# Fitting an antibody around a proline, an asparagine and a lysine

A proline begins a short helical stretch on this target, offering a rigid, greasy surface, and an asparagine and a lysine follow it directly. The target is a DUF4926 domain-containing protein from Deinococcus, and the binder is an antibody Fv. No structure or binding change here was measured: all come from a computational model that scores predicted interfaces.

Target sequence: MTEWTSYAAGMELLDTVRLNQDLPNKGLRAGAVGVIVEVYTSPDYAYEVEFVNDDGSTNVMLPLRQEQLDPM

Starting binder sequences: VH: EVQLVESGGGLVQPGGSLRLSCAASGFTFSSYNMNWVRQAPGKGLEWVSYIDDDGSNTYYADSVKGRFTISRDNAKNSLYLQMNSLRAEDTAVYYCARLPVYTGSSRYDYLDVYWGQGTLVTVSS VL: DIVMTQSPLSLPVTPGEPASISCRSSQSLFLFGDLYELDWYLQKPGQSPQLLIYLASKRASGVPDRFSGSGSGTDFTLKISRVEAEDVGVYYCMQFYTLYTFGQGTRLEIK

Modelled complex:
């Protein structure tokens, strides 16, 4: 693993992250907590983040960019 | 057949109010987010407002925030736009629209798009 | 706020010739795979907008195969392989990644 990935906000597969903006079309508000379940590098760099309901079922899962997420 | 029929447009003076209605048929209205989109004469399309399926969340373009209120009555299959403090730049054809959303986790759940015929609002002294 | 920028804004075309319309977003509209949250609409004179292309590349029901959409990330293109007189109108791209934003429109005219 290159040092480059460790400087990119420290977000990796299976990390818990926090959404930092509202996404109304997706039913998400800033502060929503999700888990990185996949990392895309093509065609654009993105993190697939799964947000779950209180009962553990998937609410929504979607690609988000690093700047939309805060590490936890 | 899906239909969206707007009504309530007309001529109003600056500072006045007007309420637009949209009657929906041919689909389960209560299951869909709804929008208003407007088009000033000779100009492009501008998104105005959004309301989710149960009416609990609403959003507005900055140009209308604080003056316009979107609402819905799912029992009547109806969408509304209350427009207060109207200005000349609010002159436009107003469309009721069901615009796309992504609704699945990893599936392509694109919802079909529908537009009404539009209703003209003219704000002029 | 996602800004959508179309070019050209006016597109005179001879019937039978190809046409190409560009749309750029201020941020990525990536959904997943090869799909992007971008639609193309045609507003024919005196009509409401009608969907042509959804998810950047998929033709809506009933749209002729002379229409195609492509692009990725922030750069999207609508192509008409052979323009017909019925294609006259204003073309809009629209993002639906967060709320909705339309491009300025491209008026296609027969010259």
């Amino acid at each position: 693993m290159t040092e480059w990935t460790s400087y990119a906000a420290g977000m990796e597969l299976l990390d818990t992250v926090r959404l930092n903006q509202d996404l109304p079309n997706k039913g998400l508000r800033a502060g929503a907590v999700g888990v990185i379940v996949e990392v895309y590098t093509s065609p654009d760099y993105a993190y697939e983040v799964e947000f779950v309901n209180d009962d553990g079922s998937t609410n929504v899962m979607l690609p988000l960019r690093q700047e939309q997420l805060d590490p936890m | 057949e899906v239909q969206l029929v707007e009504s309530g447009g007309g001529l109003v003076q600056p500072g006045g109010s007007l309420r637009l209605s949209c009657a929906a048929s041919g689909f389960t209205f209560s299951s869909y987010n709804m929008n208003w989109v407007r088009q000033a004469p000779g100009k492009g399309l501008e998104w105005v407002s959004y309301i989710d399926d149960d009416g609990s969340n609403t959003y507005y373009a900055d140009s209308v925030k604080g003056r316009f209120t979107i609402s819905r009555d799912n029992a009547k299959n109806s969408l509304y736009l209350q427009m207060n403090s109207l200005r000349a730049e609010d002159t436009a054809v107003y469309y009721c629209a069901r615009l796309p959303v992504y609704t699945g986790s990893s599936r392509y759940d694109y919802l079909d798009v529908y537009w009404g015929q539009g209703t003209l609002v003219t704000v002029s002294s | 706020d996602i800004v959508m920028t179309q070019s050209p804004l006016s597109l005179p075309v001879t019937p039978g010739e190809p046409a190409s319309i560009s749309c750029r977003s201020s941020q990525s509209l990536f959904l997943f795979g090869d799909l992007y949250e971008l639609d193309w609409y045609l507003q024919k004179p005196g009509q409401s907008p009608q969907l042509l292309i959804y998810l950047a590349s998929k033709r809506a029901s009933g749209v002729p195969d002379r229409f195609s959409g492509s692009g990725s990330g922030t750069d999207f293109t609508l192509k008409i392989s052979r323009v017909e007189a019925e294609d006259v109108g204003v073309y809009y791209c629209m993002q639906f990644y967060t709320l909705y934003t339309f491009g300025q429109g491209t008026r296609l005219e027969i010259k």

Numbering runs sequentially along each chain. In the starting model, heavy-chain Y59 and light-chain L99 both rested on the target's P24. The backbones of light-chain F96 and L99 hydrogen-bonded to N25, while light-chain E37 formed a salt bridge with K26. Light-chain Y97 reached K26, P63 and Q68. To one side, heavy-chain N57 hydrogen-bonded to R29. To the other, light-chain Q27, S28 and F30 met R65, D44, Y40 and P63.

Each variant below changed two positions in the working design, so its outcome belongs to the pair.

## Heavy-chain G to N at position 104, light-chain S to N at position 28

This variant was about as good a predicted binder as the starting design, which stayed the working design. In CDR-H3, G104 had made no lasting contact, whereas N104 hydrogen-bonded to the backbone of the target's N59 and lay against V60. In CDR-L1, N28 kept the backbone hydrogen bond to R65 but lost the one to D44, and neighboring Q27 let go of R65. The gains and losses may have offset each other.

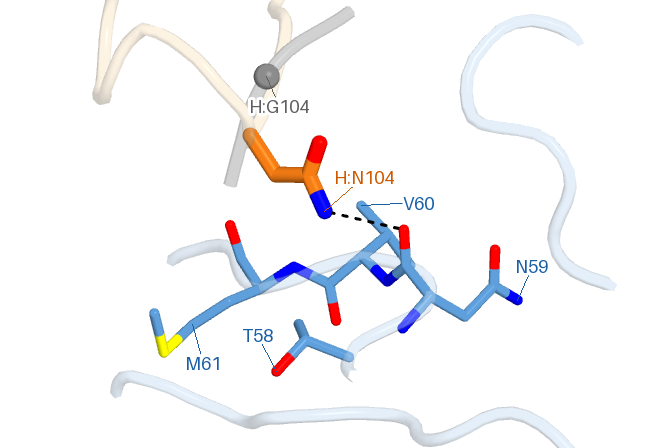
Heavy-chain G to N at position 104, near target residues T58, N59, V60 and M61, with the old side chain in gray, the new one in orange and the target in blue. Here and below, any dashes link polar atoms that lie close in one sampled model; the text goes by what most predictions agree on, which may be fewer bonds.

## Heavy-chain N to I at position 57, light-chain Y to V at position 100

The pair was a poorer predicted binder, and the working design was kept. N57, in CDR-H2, had hydrogen-bonded to the target's R29; Y100, in CDR-L3, had only brushed N25. The model found no reliable placement for the variant, so its new contacts can't be read. Isoleucine's side chain cannot hydrogen-bond, which probably made it a weak partner for R29.

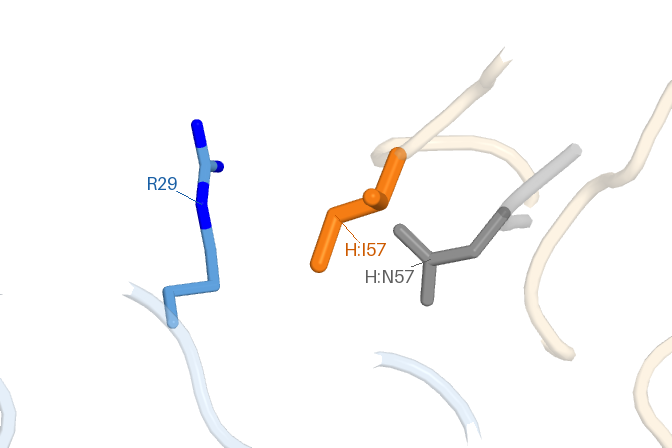
Heavy-chain N to I at position 57, shown with target residue R29.

## Heavy-chain Y to S at position 102, light-chain E to Y at position 37

With these mutations the antibody became a poorer predicted binder, so neither was carried forward. Y102, in CDR-H3, had lightly touched N25 and M61, and E37, in CDR-L1, had held K26 through a salt bridge. Again the modelled placement was too uncertain to show what replaced them. Tyrosine has no negative charge to offer K26, a likely part of the loss.

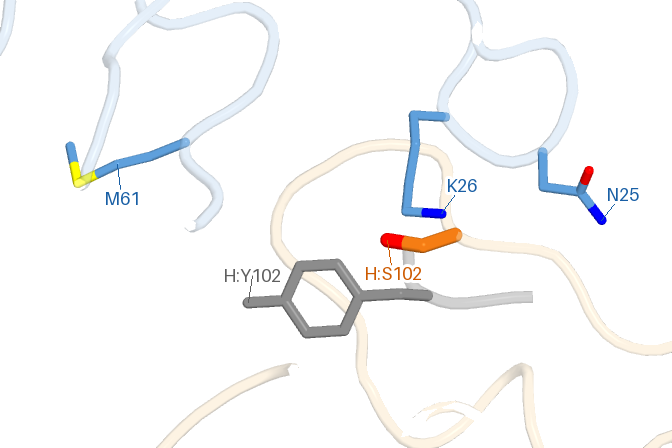
Heavy-chain Y to S at position 102, shown with target residues N25, K26 and M61.

## Light-chain F to Q at position 96, light-chain L to K at position 99

This, too, was a poorer predicted binder, and the working design did not change. Both residues sit in CDR-L3, where their backbones had hydrogen-bonded to N25 and L99 had also covered P24. No dependable pose emerged for the variant. A charged lysine is probably a worse match than leucine for the greasy face of P24.

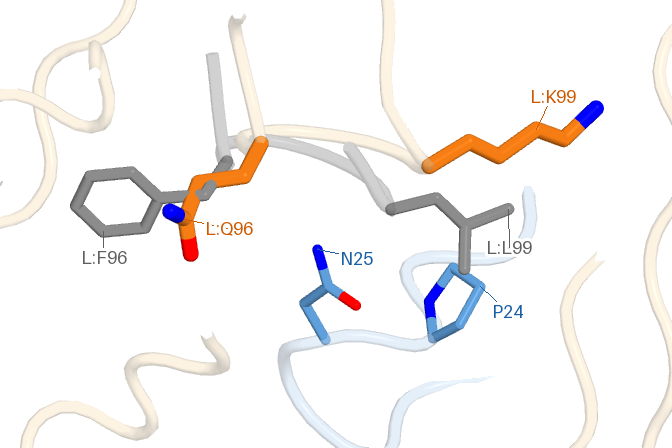
Light-chain L to K at position 99 and F to Q at position 96, shown with target residues P24 and N25.

## Light-chain F to W at position 30, light-chain T to L at position 98

Here the variant was a better predicted binder, and both mutations entered the working design. F30, in CDR-L1, had rested on the target's Y40 and P63; W30 covered those and added P43 and A46. In CDR-L3, L98 made the same glancing contacts as T98, with D22, L23, P24 and N25. Q27 lost its contact with R65, and Y97 its hydrogen bond to the backbone of P63. Tryptophan's larger aromatic surface plausibly outweighed those losses.

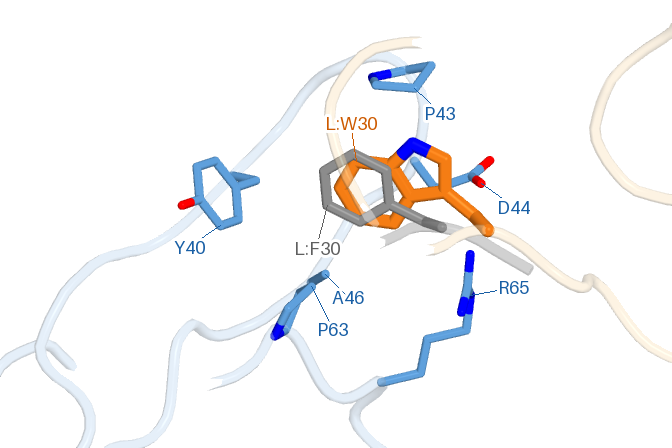
Light-chain F to W at position 30, shown with target residues Y40, P43, D44, A46, P63 and R65.

## Heavy-chain Y to Q at position 102, light-chain L to F at position 99

Measured against the new working design, this was a poorer predicted binder and was set aside. Yet the contacts looked richer. Q102 gained a backbone-to-backbone hydrogen bond with N25 and lay against K26, which Y102 had only grazed. F99 kept both the contact with P24 and the backbone hydrogen bond to N25. Elsewhere, heavy-chain Y59 reached D22 and light-chain Y100 settled on N25. Nothing in these contacts explains the decline.

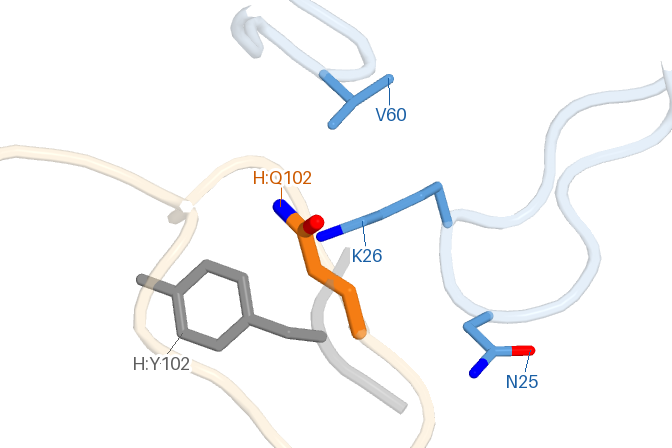
Heavy-chain Y to Q at position 102, with the old binder laid onto the new pose and target residues N25, K26 and V60.

## Heavy-chain V to T at position 101, light-chain F to T at position 96

Predicted binding was essentially unchanged, so the working design stayed as it was. T101, in CDR-H3, still lay against N25, and T96 kept the backbone hydrogen bond to N25. Light-chain Y100 gained a hydrogen bond to N25, while heavy-chain R107 lost its salt bridge with E48. Because the bond at position 96 comes from the backbone, it could plausibly survive a change of side chain.

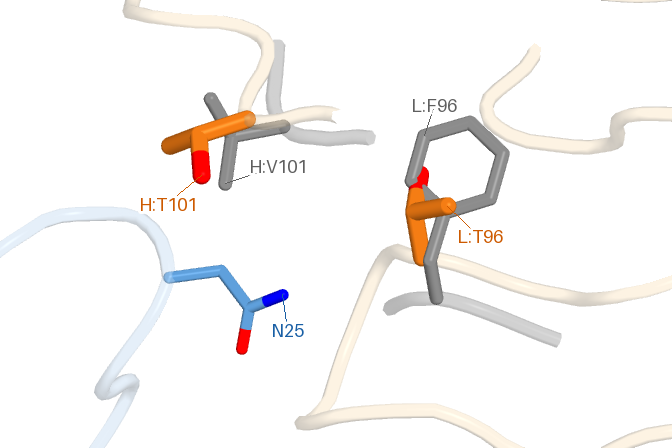
Light-chain F to T at position 96 and heavy-chain V to T at position 101, shown with target residue N25.

## Light-chain E to G at position 37, light-chain Y to L at position 100

This variant was a much poorer predicted binder, and it was dropped. The working design had E37 in a salt bridge with K26 and Y100 brushing N25; after the mutations, the model gave no pose worth interpreting. Glycine has no side chain with which to answer the lysine's charge, a probable contributor, though the change at position 100 may have mattered as well.

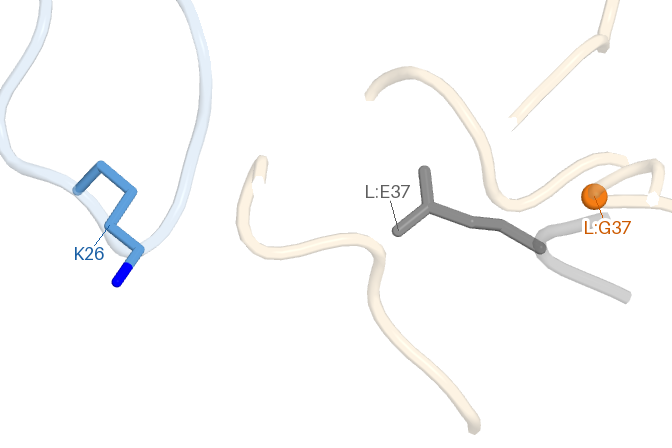
Light-chain E to G at position 37, shown with target residue K26.

## Heavy-chain R to K at position 107, light-chain L to P at position 98

The result was a poorer predicted binder, leaving the working design in place. R107, in CDR-H3, had hydrogen-bonded to Y40 and formed a salt bridge with E48. K107 held neither, despite keeping the positive charge. P98 actually gained contact, lying against L23 and P24 with a backbone hydrogen bond to N25. Light-chain Y97 and Y100 and heavy-chain Y59 picked up contacts too. Losing the partnership with E48 is the likeliest reason for the drop.

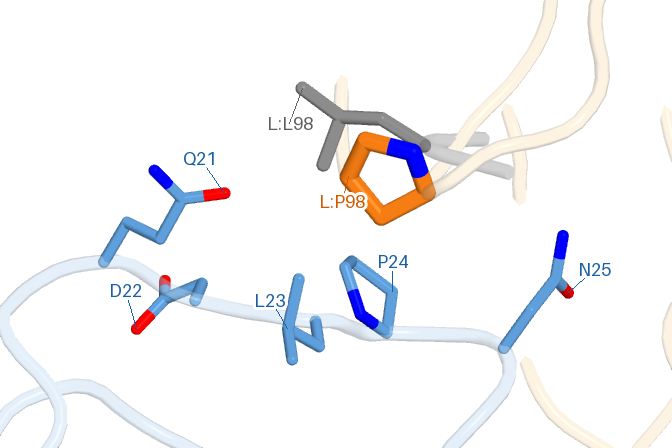
Light-chain L to P at position 98, shown with target residues Q21, D22, L23, P24 and N25.

## Light-chain Y to E at position 36, light-chain F to L at position 96

Together these mutations made a poorer predicted binder, and neither was kept. Y36, in CDR-L1, had skimmed P43, but E36 made no lasting contact. L96 preserved the backbone hydrogen bond to N25, and Y100 moved onto N25, while R107 lost its salt bridge with E48. A charged glutamate is probably less at home beside a proline than an aromatic tyrosine.

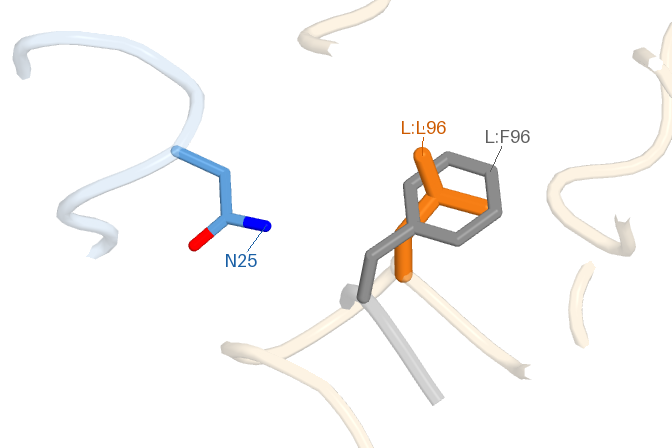
Light-chain F to L at position 96, shown with target residue N25.

## Light-chain S to E at position 28, light-chain L to S at position 99

A much poorer predicted binder came of this pair, and the working design was retained. S28 had lightly touched D44 and R65, while L99 had covered P24 and held N25 through its backbone. The model could not place the variant with any assurance. Glutamate's negative charge close to D44 would be expected to repel, but the data can't separate that from the loss of leucine.

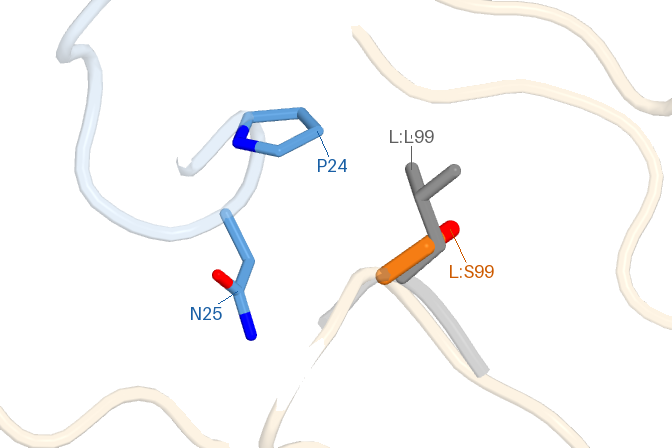
Light-chain L to S at position 99, shown with target residues P24 and N25.

## Heavy-chain V to T at position 101, light-chain Y to F at position 100

This variant was a better predicted binder, and both mutations were carried forward. T101 touched N25 more lightly than V101 had, and F100 brushed it much as Y100 did. The new feature was a backbone-to-backbone hydrogen bond between heavy-chain Y102 and N25. It may have helped, but the same bond appeared in the poorer variant with Q102, so it can't be the whole story.

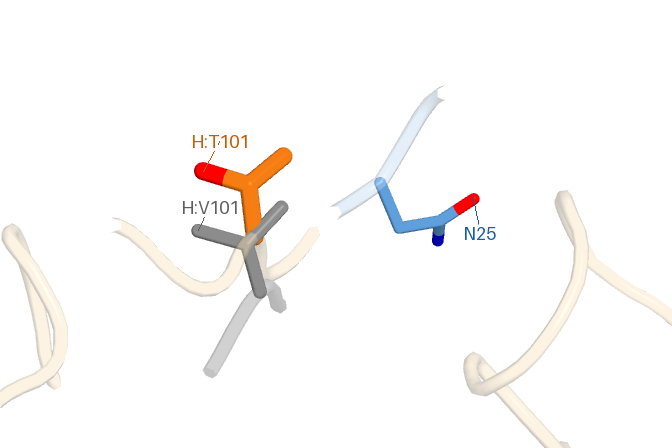
Heavy-chain V to T at position 101, shown with target residue N25.

## Heavy-chain Y to F at position 50, light-chain L to K at position 31

Once more the variant was a better predicted binder, and it became the working design. Y50, in CDR-H2, had rested on P24 and hydrogen-bonded to its backbone; F50 kept only the greasy contact. In CDR-L1, K31 still grazed P63 but no longer K26. Light-chain W30 now reached D44, and the backbone of Y97 hydrogen-bonded to K26. An aromatic ring without a polar group probably suits P24 well, but the benefit of lysine at position 31 is not explained.

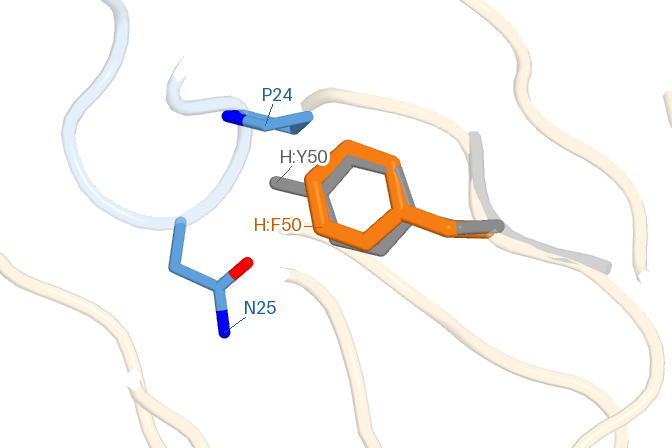
Heavy-chain Y to F at position 50, shown with target residues P24 and N25.

## Light-chain K to N at position 58, light-chain F to N at position 96

This was a poorer predicted binder, so the working design held. Position 58, in CDR-L2, made no lasting contact before or after, and N96 kept its backbone hydrogen bond to N25. The changes appeared in the heavy chain. Y102 swapped its N25 bond and its contact with K26 for a backbone hydrogen bond to K26, and R107 lost E48. Those losses may account for the drop, though how the mutations caused them is unclear.

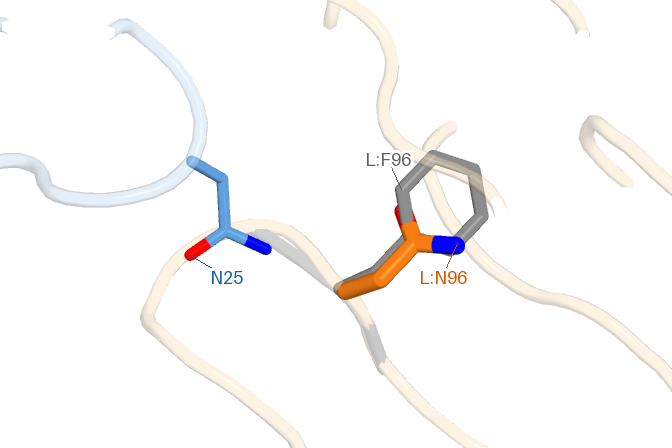
Light-chain F to N at position 96, shown with target residue N25.

## Heavy-chain R to S at position 107, light-chain W to F at position 30

Reduced at both positions, the antibody was a poorer predicted binder, and the mutations were not adopted. S107 lost the salt bridge with E48. F30 held on to P43 and P63 but gave up Y40, D44 and A46, and light-chain S28 lost its hydrogen bond to D44. Serine carries no charge to pair with E48, a likely factor alongside the smaller ring at position 30.

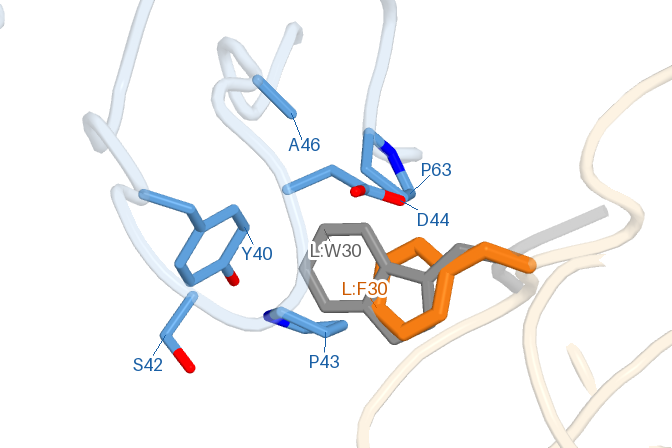
Light-chain W to F at position 30, shown with target residues Y40, S42, P43, D44, A46 and P63.

## Heavy-chain Y to V at position 59, light-chain Y to M at position 97

The double change gave a much poorer predicted binder, and the working design stood. Y59, in CDR-H2, had hydrogen-bonded to D22 and R29 while resting on D22 and P24; V59 kept only P24. M97 retained the backbone hydrogen bond to K26 but lost the one to Q68. Heavy-chain F50 and light-chain F100 moved onto N25, and R107 gained a hydrogen bond to Y40, but Y102 lost its bond with N25. Valine's side chain cannot hydrogen-bond, which probably left D22 and R29 poorly served.

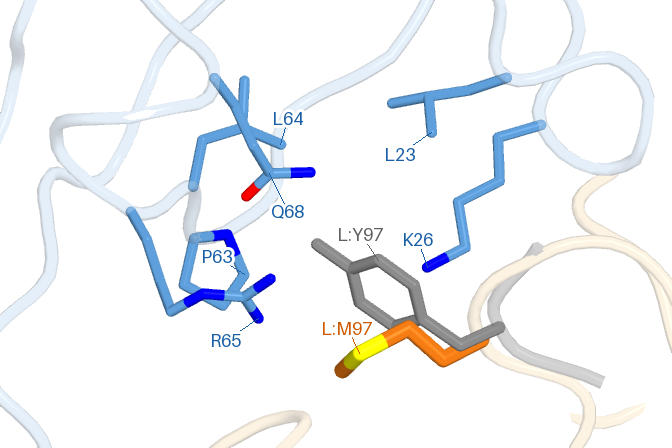
Light-chain Y to M at position 97, shown with target residues L23, K26, P63, L64, R65 and Q68.

## The design that came out ahead

The best design carried heavy-chain F50 and T101 and light-chain W30, K31, L98 and F100. It was a much better predicted binder than the starting antibody, though its modelled interface earned only moderate confidence.

Best design sequences: VH: EVQLVESGGGLVQPGGSLRLSCAASGFTFSSYNMNWVRQAPGKGLEWVSFIDDDGSNTYYADSVKGRFTISRDNAKNSLYLQMNSLRAEDTAVYYCARLPTYTGSSRYDYLDVYWGQGTLVTVSS VL: DIVMTQSPLSLPVTPGEPASISCRSSQSLWKFGDLYELDWYLQKPGQSPQLLIYLASKRASGVPDRFSGSGSGTDFTLKISRVEAEDVGVYYCMQFYLLFTFGQGTRLEIK

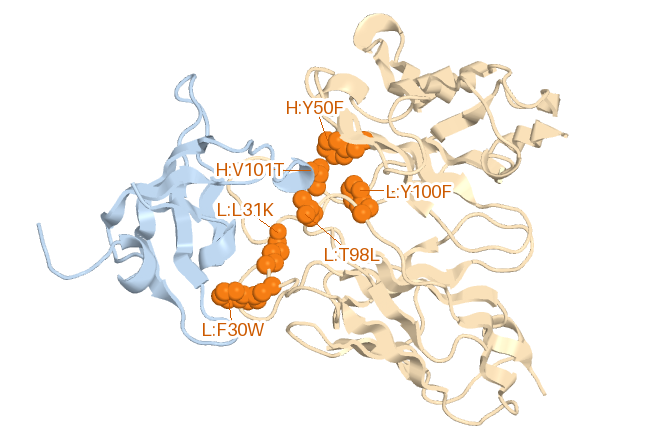
The whole final complex, with the target in pale blue, the binder in pale orange and the side chains that differ from the start as orange spheres.

## What this target wants from a binder

The predictions favor greasy side chains around P24: phenylalanine at heavy-chain position 50 and leucine at light-chain position 99. Lysine and serine at 99 both came with losses, and so did phenylalanine, even though it kept the contacts. Heavy-chain Y59 is worth keeping because it pairs contact with P24 with hydrogen bonds to D22 and R29. N57 also serves R29, and isoleucine there looked unfavorable.

For K26, the predictions favor a negative charge at light-chain position 37, since both tyrosine and glycine accompanied declines. For E48, they favor arginine at heavy-chain position 107; neither lysine nor serine kept the salt bridge. A broad aromatic at light-chain position 30 suits the patch formed by Y40, P43, A46 and P63, with tryptophan ahead of phenylalanine in both pairings tried.

N25 is met largely through the binder's backbone, so contacts alone say little about the best side chain at light-chain position 96. Threonine there was tolerated in its pairing, while glutamine, leucine and asparagine came with losses. An aromatic at light-chain position 100 looks safer than valine or leucine, and tyrosine remains the favored choice at light-chain position 97 and heavy-chain position 102. Near D44, a small neutral residue at light-chain position 28 seems wiser than glutamate.

Since every change came in a pair, these are leanings, and testing the mutations singly would sharpen them. Extra contacts are not a reliable guide either: some variants gained several and were still poorer predicted binders.